The target is a DUF4325 domain-containing protein from Legionella, or possibly one domain of it: MKTSFKIQLKDLVNSNSSRSNAAKAFELIIECLNKYQSIEINLADVNFTPSVADEVIGKLAETLGASQFKEKIIVSNFSDAQMSLMRHVIGRRMSKKQTCRL

The starting design is an 81-residue minibinder: SSEAEKRARRLAFQFLDEVEEAESVEEIRKLFKDYKKKLKKALKEGKVSKEDSSLVMGLFRAMKRNAIEYIRKEEAKRRKQ

Modelled complex:
């Protein structure tokens, strides 16, 4: 298995920051995890809207689960505001996942 | 997803497969130029959407960057020997 893949999120979402495009970027990142042990997501210069944060970072955490997300996803070059937004979207999705237990 | 979305995704990962086997930066840059042309042609012919084309182009840049970085690290290791 290949070790790591680095991606600048701006390259995927700055031309189109819609929720729909962000969801497609998420699908491509998940497919890269079939080939790489980890993905580094660099936030330098990205238009990191709540929709982008939720559909990429939040959905990665939800899909992988906390353990795999921490192991496989490295987020870099984020501001304090971006960190807070990431914690918010992750927390919201993981909280919803817990409350839907049956 | 549509057949256009599947075609765009296929182009992205075909490029990845080829750049991972490339042996030089020059080869990687030639592959990047070739796949940019393929993507632009597919867009012009309506086989991929404008949105998907922009997304795949961004992924091409990431793939090229990673492949070049790998080659340069290997070259640096050989110079230390």

The site on the target combines a strand running from Ser4 to Gln8, helical residues including Leu12, Lys24, Leu28, Glu31 and Lys35, and loop residues such as Lys2, Asn16 and Tyr36. The binder meets it with helices 1 and 3. Every structure and every verdict on binding here is computed rather than measured. Each mutant is made from, and compared with, the best design so far, called the reference; at first this is the starting design.

Problem: Is L55Y/N66V predicted to weaken the interaction between binder and target?

Solution: Yes, severely. Both positions are on binder helix 3. In the reference, Leu55 nestles among target Leu12, Lys24, Ala25 and Leu28, while Asn66 lies against target Phe5 and Lys6 and hydrogen-bonds to the Lys6 backbone. Tyrosine may be too bulky, and valine's side chain cannot make that bond, but the mutant cannot be placed reliably and the two effects cannot be separated.

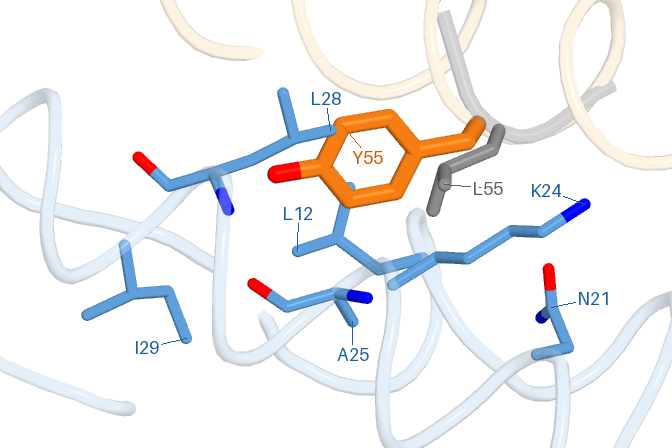
L55Y, laid onto the reference pose near target Leu12, Lys24, Ala25 and Leu28, with the old side chain gray, the new one orange and target residues blue. Each close-up shows one of several predicted models, with close polar atoms joined by dashes; the text counts only contacts that most of the models share.

Problem: In what direction, if any, would R9L move predicted binding?

Solution: Sharply downward. Arg9, on binder helix 1, rests against target Leu28 and Glu31 and forms a salt bridge with the latter. Leucine keeps only the Leu28 contact, and binder Ala62 loses target Phe5. This acidic edge of the site probably calls for a long, positive side chain.

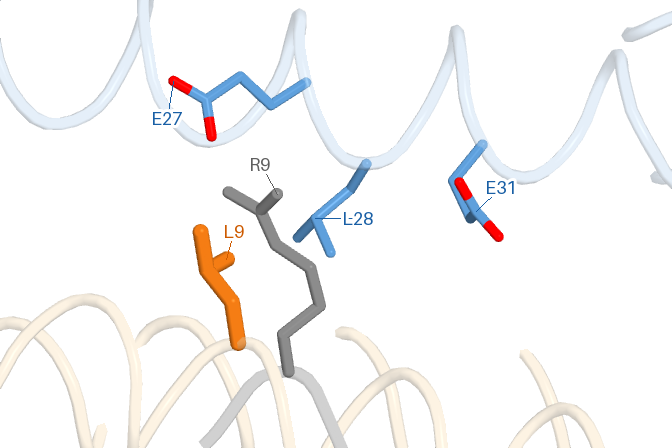
R9L beside target Glu27, Leu28 and Glu31.

Problem: The claim is that E69Y makes a better predicted binder than the reference. Agree or disagree?

Solution: Disagree; it is about equal. Glu69, on helix 3, gives up its salt bridge with target Lys6, and tyrosine finds no lasting partner. Binder Asn66 also loses its packing against Lys6, while binder Tyr70 gains a hydrogen bond to the backbone of target Ser4. Either that compensates or the bridge contributes little. The reference stands.

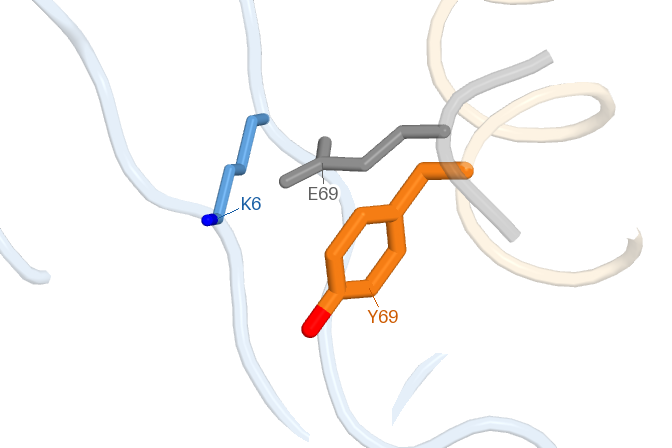
E69Y beside target Lys6.

Problem: Is E51Q/R61L deleterious to predicted binding?

Solution: No; it is advantageous, and this mutant becomes the reference. On helix 3, Glu51 only grazes target Asn16 and Asn21, whereas the neutral amide of Gln51 hydrogen-bonds to Asn21 and the side chain packs against Asn21 and Lys24. Binder Leu55 now reaches Asn21 too. Position 61 merely brushes target Asp11 as either arginine or leucine. The visible gains center on Gln51, but the credit belongs to the pair.

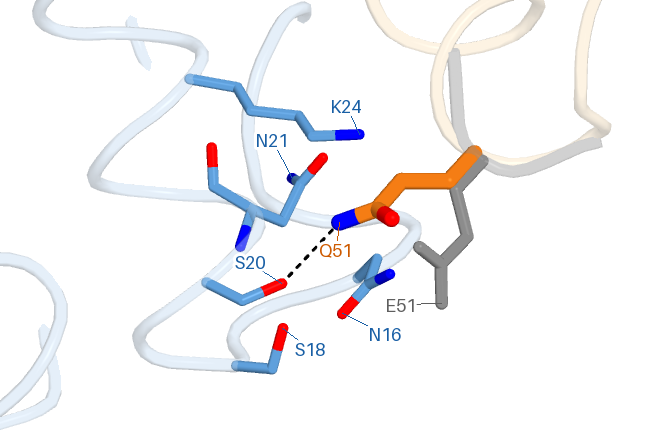
E51Q among target Asn16, Asn21 and Lys24.

Problem: Is R7K/Q51E expected to loosen the binder's hold on the target?

Solution: No, it is essentially unaffected, and the reference stays. Position 7, on helix 1, has no stable target contact with either residue. Restoring Glu51 removes the hydrogen bond and close packing there, along with binder Leu55's contact with target Asn21. Those contacts therefore look dispensable, which cautions against crediting Gln51 alone for the previous gain.

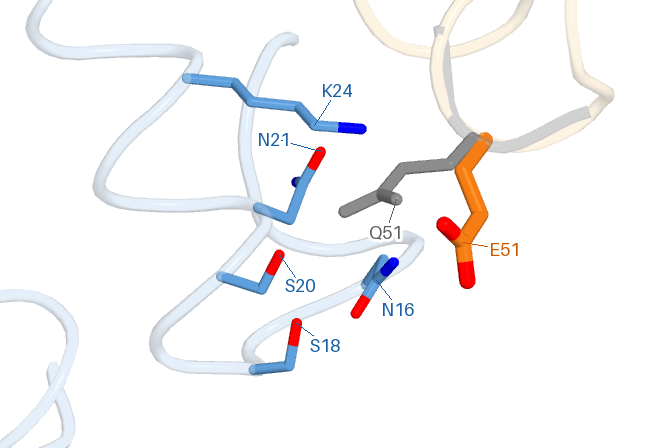
Q51E among target Asn16, Asn21 and Lys24.

Problem: Which way, if at all, does Q51S/S54D shift predicted binding?

Solution: Neither way; it stays put, as does the reference. The short Ser51 only skims target Asn16, Asn21 and Lys24, and binder Leu55 again loses Asn21. Position 54, also on helix 3, remains at the fringe of target Asp11 and Ser15, apparently too loosely engaged for a new negative charge to matter.

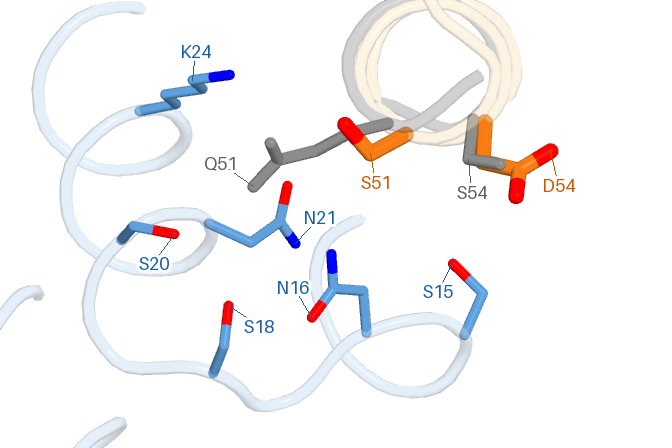
Q51S/S54D near target Ser15, Asn16, Asn21 and Lys24.

Problem: Suppose G58F is said to improve on the reference in predicted binding. Agree or disagree?

Solution: Disagree; it is far worse. Gly58, on helix 3, makes slight contact with target Asp11 and Leu12, and phenylalanine packs against both. Yet binder Gln51 loses its hold on target Asn21, and binder Glu20 its hydrogen bond to target Tyr36. Losses so far apart suggest that the ring wedges the surfaces out of register.

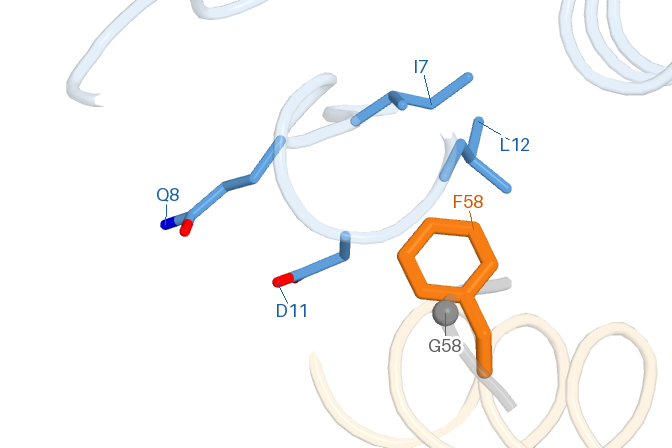
G58F against target Asp11 and Leu12.

Problem: Does E5P/L55Y harm predicted binding?

Solution: Yes, greatly, and no dependable pose emerges. Binder Glu5 has only a glancing contact with target Lys24, but proline could disturb helix 1. Tyr55 again replaces a well-enclosed leucine. Two failures sharing this tyrosine make it a suspect, although neither tests it alone.

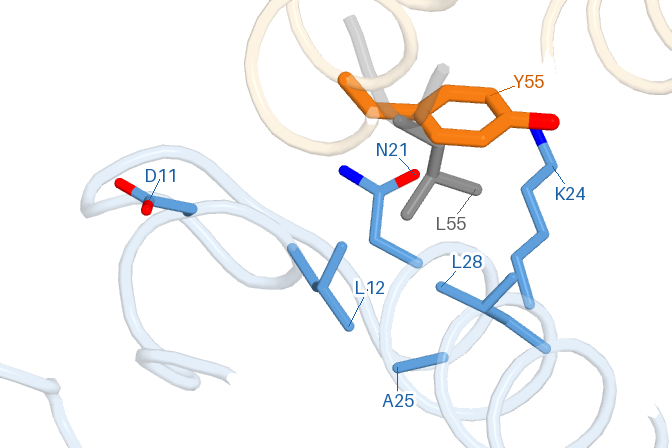
L55Y among target Leu12, Asn21, Lys24, Ala25 and Leu28.

Problem: Is L16W/L55F predicted to weaken the interaction?

Solution: Yes, it weakens it. On helix 1, Leu16 lies against target Lys35, whereas tryptophan settles on target Leu28 and Cys32. Phe55 keeps most of leucine's partners but loses Leu28. Three other helix 1 contacts disappear: binder Phe13 with target Cys32, binder Asp17 with target Lys35, and the hydrogen bond from binder Glu20 to target Tyr36. The larger rings seem to displace useful neighbors.

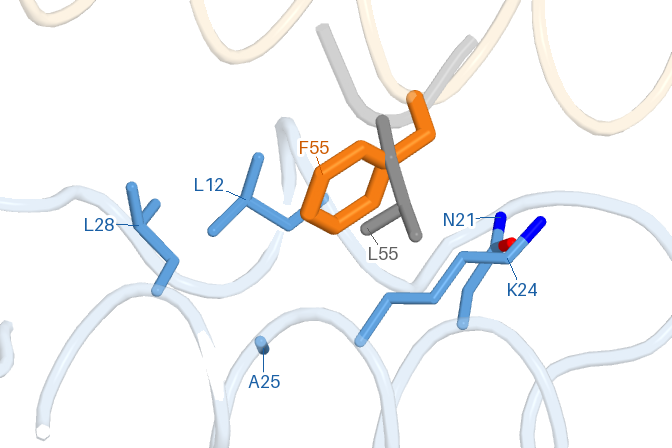
L55F among target Leu12, Asn21, Lys24, Ala25 and Leu28.

Problem: In what direction, if any, would L55N/L61N move expected binding?

Solution: Far downward. Asn55 hydrogen-bonds to target Asn21 but surrenders all of leucine's packing, and Asn61 drifts from target Asp11. Binder Gln51 picks up target Asn16 while losing its packing on Lys24. New polar contacts probably cannot repay the loss of nonpolar burial, though the substitution at 61 may share the blame.

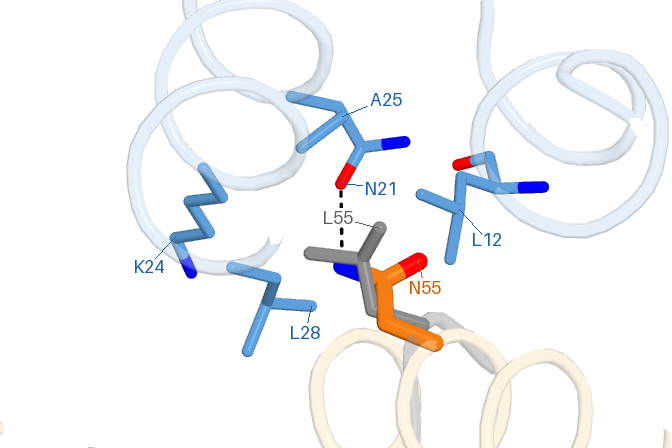
L55N among target Leu12, Asn21, Lys24, Ala25 and Leu28.

Problem: The claim is that Q51F/D52E outdoes the reference in predicted binding. Agree or disagree?

Solution: Disagree; it is worse. Phe51 leaves target Asn21 and Lys24 for Asn16, and binder Leu55 loses Asn21. Next along helix 3, Glu52 preserves aspartate's salt bridge to target Lys24. Since mutants with glutamate or serine at 51 lose Asn21 contacts harmlessly, the cost may come from a ring in polar surroundings, or from the longer acid at 52.

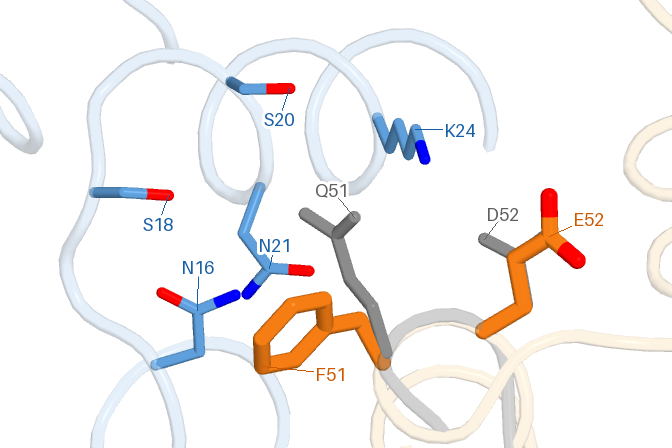
Q51F/D52E near target Asn16, Asn21 and Lys24.

Problem: Is M63G deleterious to the modelled interaction?

Solution: No; it is advantageous, and M63G joins the reference. Met63, on helix 3, packs against target Phe5, which glycine hardly reaches. However, binder Leu16 moves from target Lys35 onto Phe5, binder Arg9 gains packing on target Leu28, and binder Glu20 on target Tyr36. Removing the side chain plausibly lets helix 1 seat more closely, outweighing glycine's usual cost to a helix.

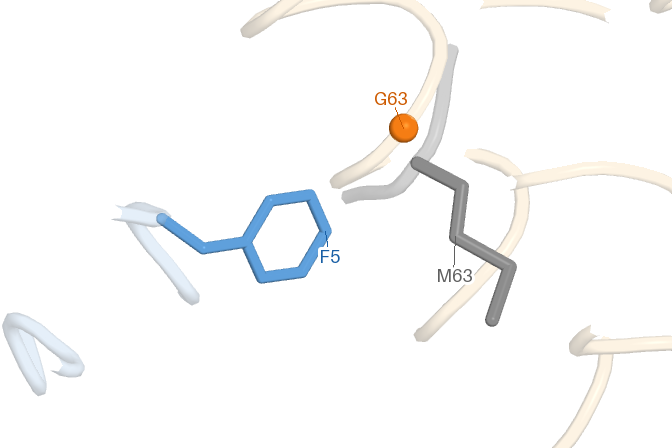
M63G beside target Phe5.

Problem: Does L55V/G63N weaken predicted binding?

Solution: Yes, by a wide margin. The shorter Val55 touches target Leu12, Asn21 and Lys24 but misses Ala25 and Leu28. Asn63 occupies target Phe5, binder Leu16 returns to target Lys35, and binder Arg9 loses target Leu28 and a salt bridge to Glu27. Fresh contacts from binder Gln51 and Asp52 do not rescue it. An underfilled pocket and renewed crowding at Phe5 may both contribute.

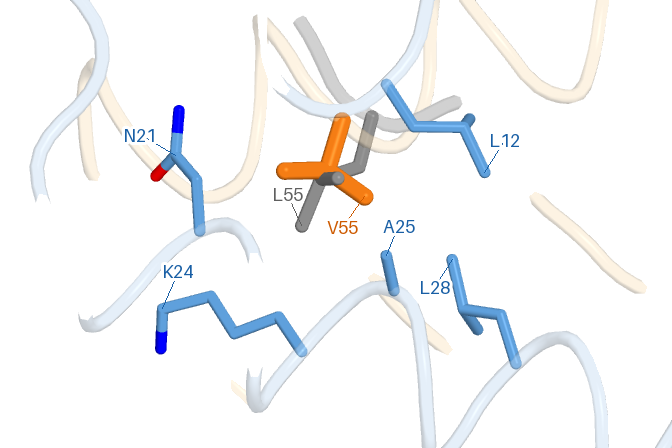
L55V among target Leu12, Asn21, Lys24, Ala25 and Leu28.

Problem: Where, if anywhere, does E5V take predicted binding?

Solution: Nowhere; it holds level, and the reference is kept. Like glutamate, Val5 sits at the margin of target Lys24. Binder Gln51 loses its hydrogen bond to target Asn21, and binder Arg9 its salt bridge to target Glu31. Arg9's other bridge, to Glu27, may explain why this is tolerated when R9L is not.

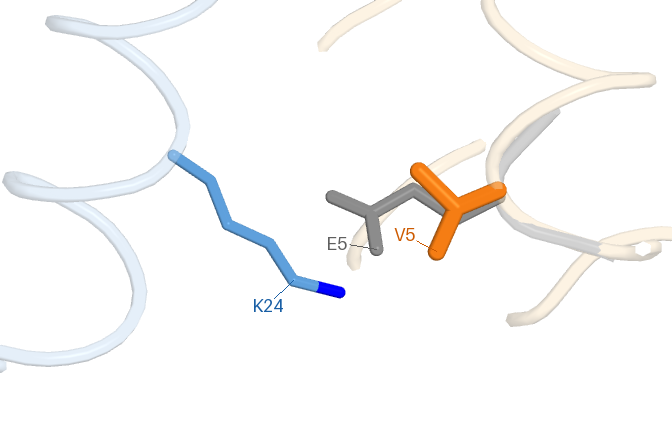
E5V beside target Lys24.

Problem: Suppose S54G is put forward as a better predicted binder. Agree or disagree?

Solution: Disagree; the two are about equal, so Ser54 stays. Glycine keeps a faint contact with target Asp11 and loses the one with Ser15, while binder Gln51's hydrogen bond to target Asn21 lapses. As with Asp54, this peripheral position seems to ask little of its side chain.

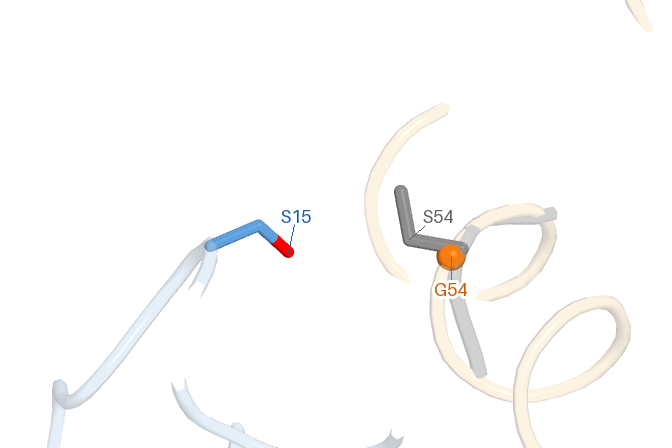
S54G beside target Ser15.

Problem: Is L59R detrimental to predicted binding?

Solution: Yes, very much so. Leu59, on helix 3, makes a hydrophobic contact with target Leu28. The mutant yields no trustworthy pose, so its contacts are unknown, but forcing a long, charged side chain into a nonpolar patch is a likely cause.

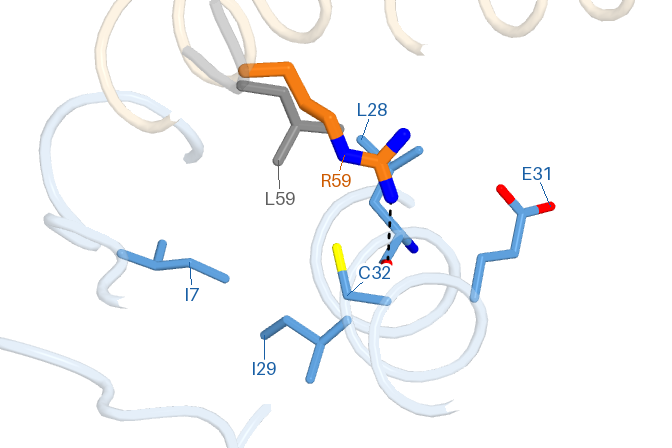
L59R near target Ile7, Leu28, Ile29 and Cys32.

Problem: Is E20H expected to weaken the interaction?

Solution: No, it is essentially unaffected, and the reference remains. Glu20, on helix 1, packs against target Lys2 and Tyr36, hydrogen-bonds to Tyr36 and forms a salt bridge with Lys35. Histidine retains only Lys2, while binder Phe13 gains target Lys35. Polar contacts at the rim compete with water, so they may be worth less than they appear.

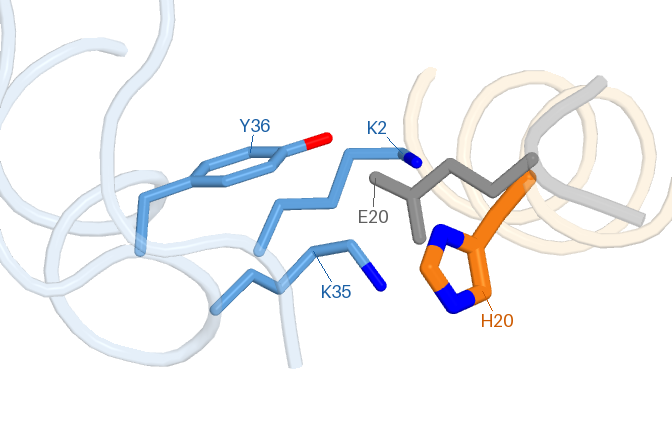
E20H among target Lys2, Lys35 and Tyr36.

Problem: In what direction, if any, would E20Q move predicted binding?

Solution: In no direction, so Glu20 is retained. Glutamine replaces the salt bridge to target Lys35 with a hydrogen bond and lets go of target Lys2 and Tyr36, while binder Leu16 regains Lys35. Together with histidine, this suggests that position 20 needs no negative charge.

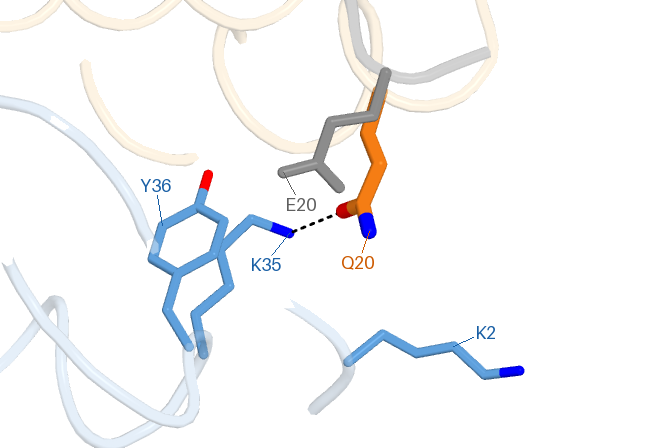
E20Q among target Lys2, Lys35 and Tyr36.

The best design overall carries E51Q/R61L/M63G and is predicted to bind far better than the starting design, with a confidently modelled interface: SSEAEKRARRLAFQFLDEVEEAESVEEIRKLFKDYKKKLKKALKEGKVSKQDSSLVMGLFLAGKRNAIEYIRKEEAKRRKQ

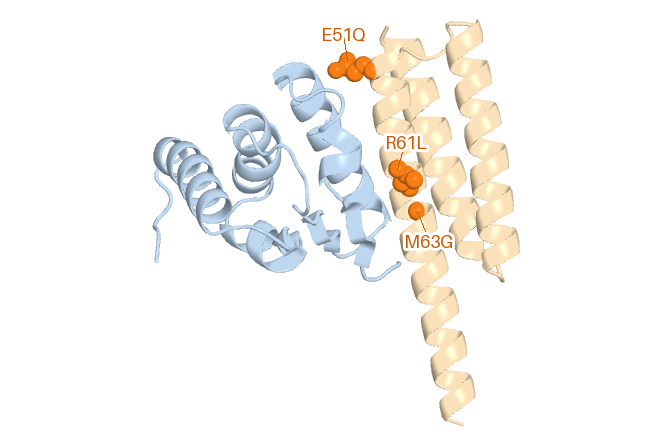
The final complex, with the target pale blue, the binder pale orange and the side chains that differ from the start as orange spheres.

What does this target want from a binder? The predictions favor medium-sized aliphatic side chains at binder positions 55 and 59, covering the patch around target Leu12, Ala25 and Leu28. Arginine at 59 is strongly disfavored, and every mutant that replaces Leu55 fares worse, although each carries a second substitution. They also favor a long, positive residue at 9, facing target Glu27 and Glu31, and glycine at 58 and 63, where a bulky side chain seems to obstruct the fit. With room left at 63, binder Leu16 joins Ala62 and Asn66 around target Phe5.

Binder Phe13 against target Glu31 and Cys32, Asp17 paired with target Lys35, Asp52 paired with target Lys24, and Asn66's bond to the target strand complete the modelled interface, though none is tested alone. Gln51 and Leu61 are favored as a pair, while positions 5, 20, 54 and 69 tolerate change. The predictions argue against adding rings to the tight center, putting polar groups on the leucine patch, or dropping the positive charge at 9.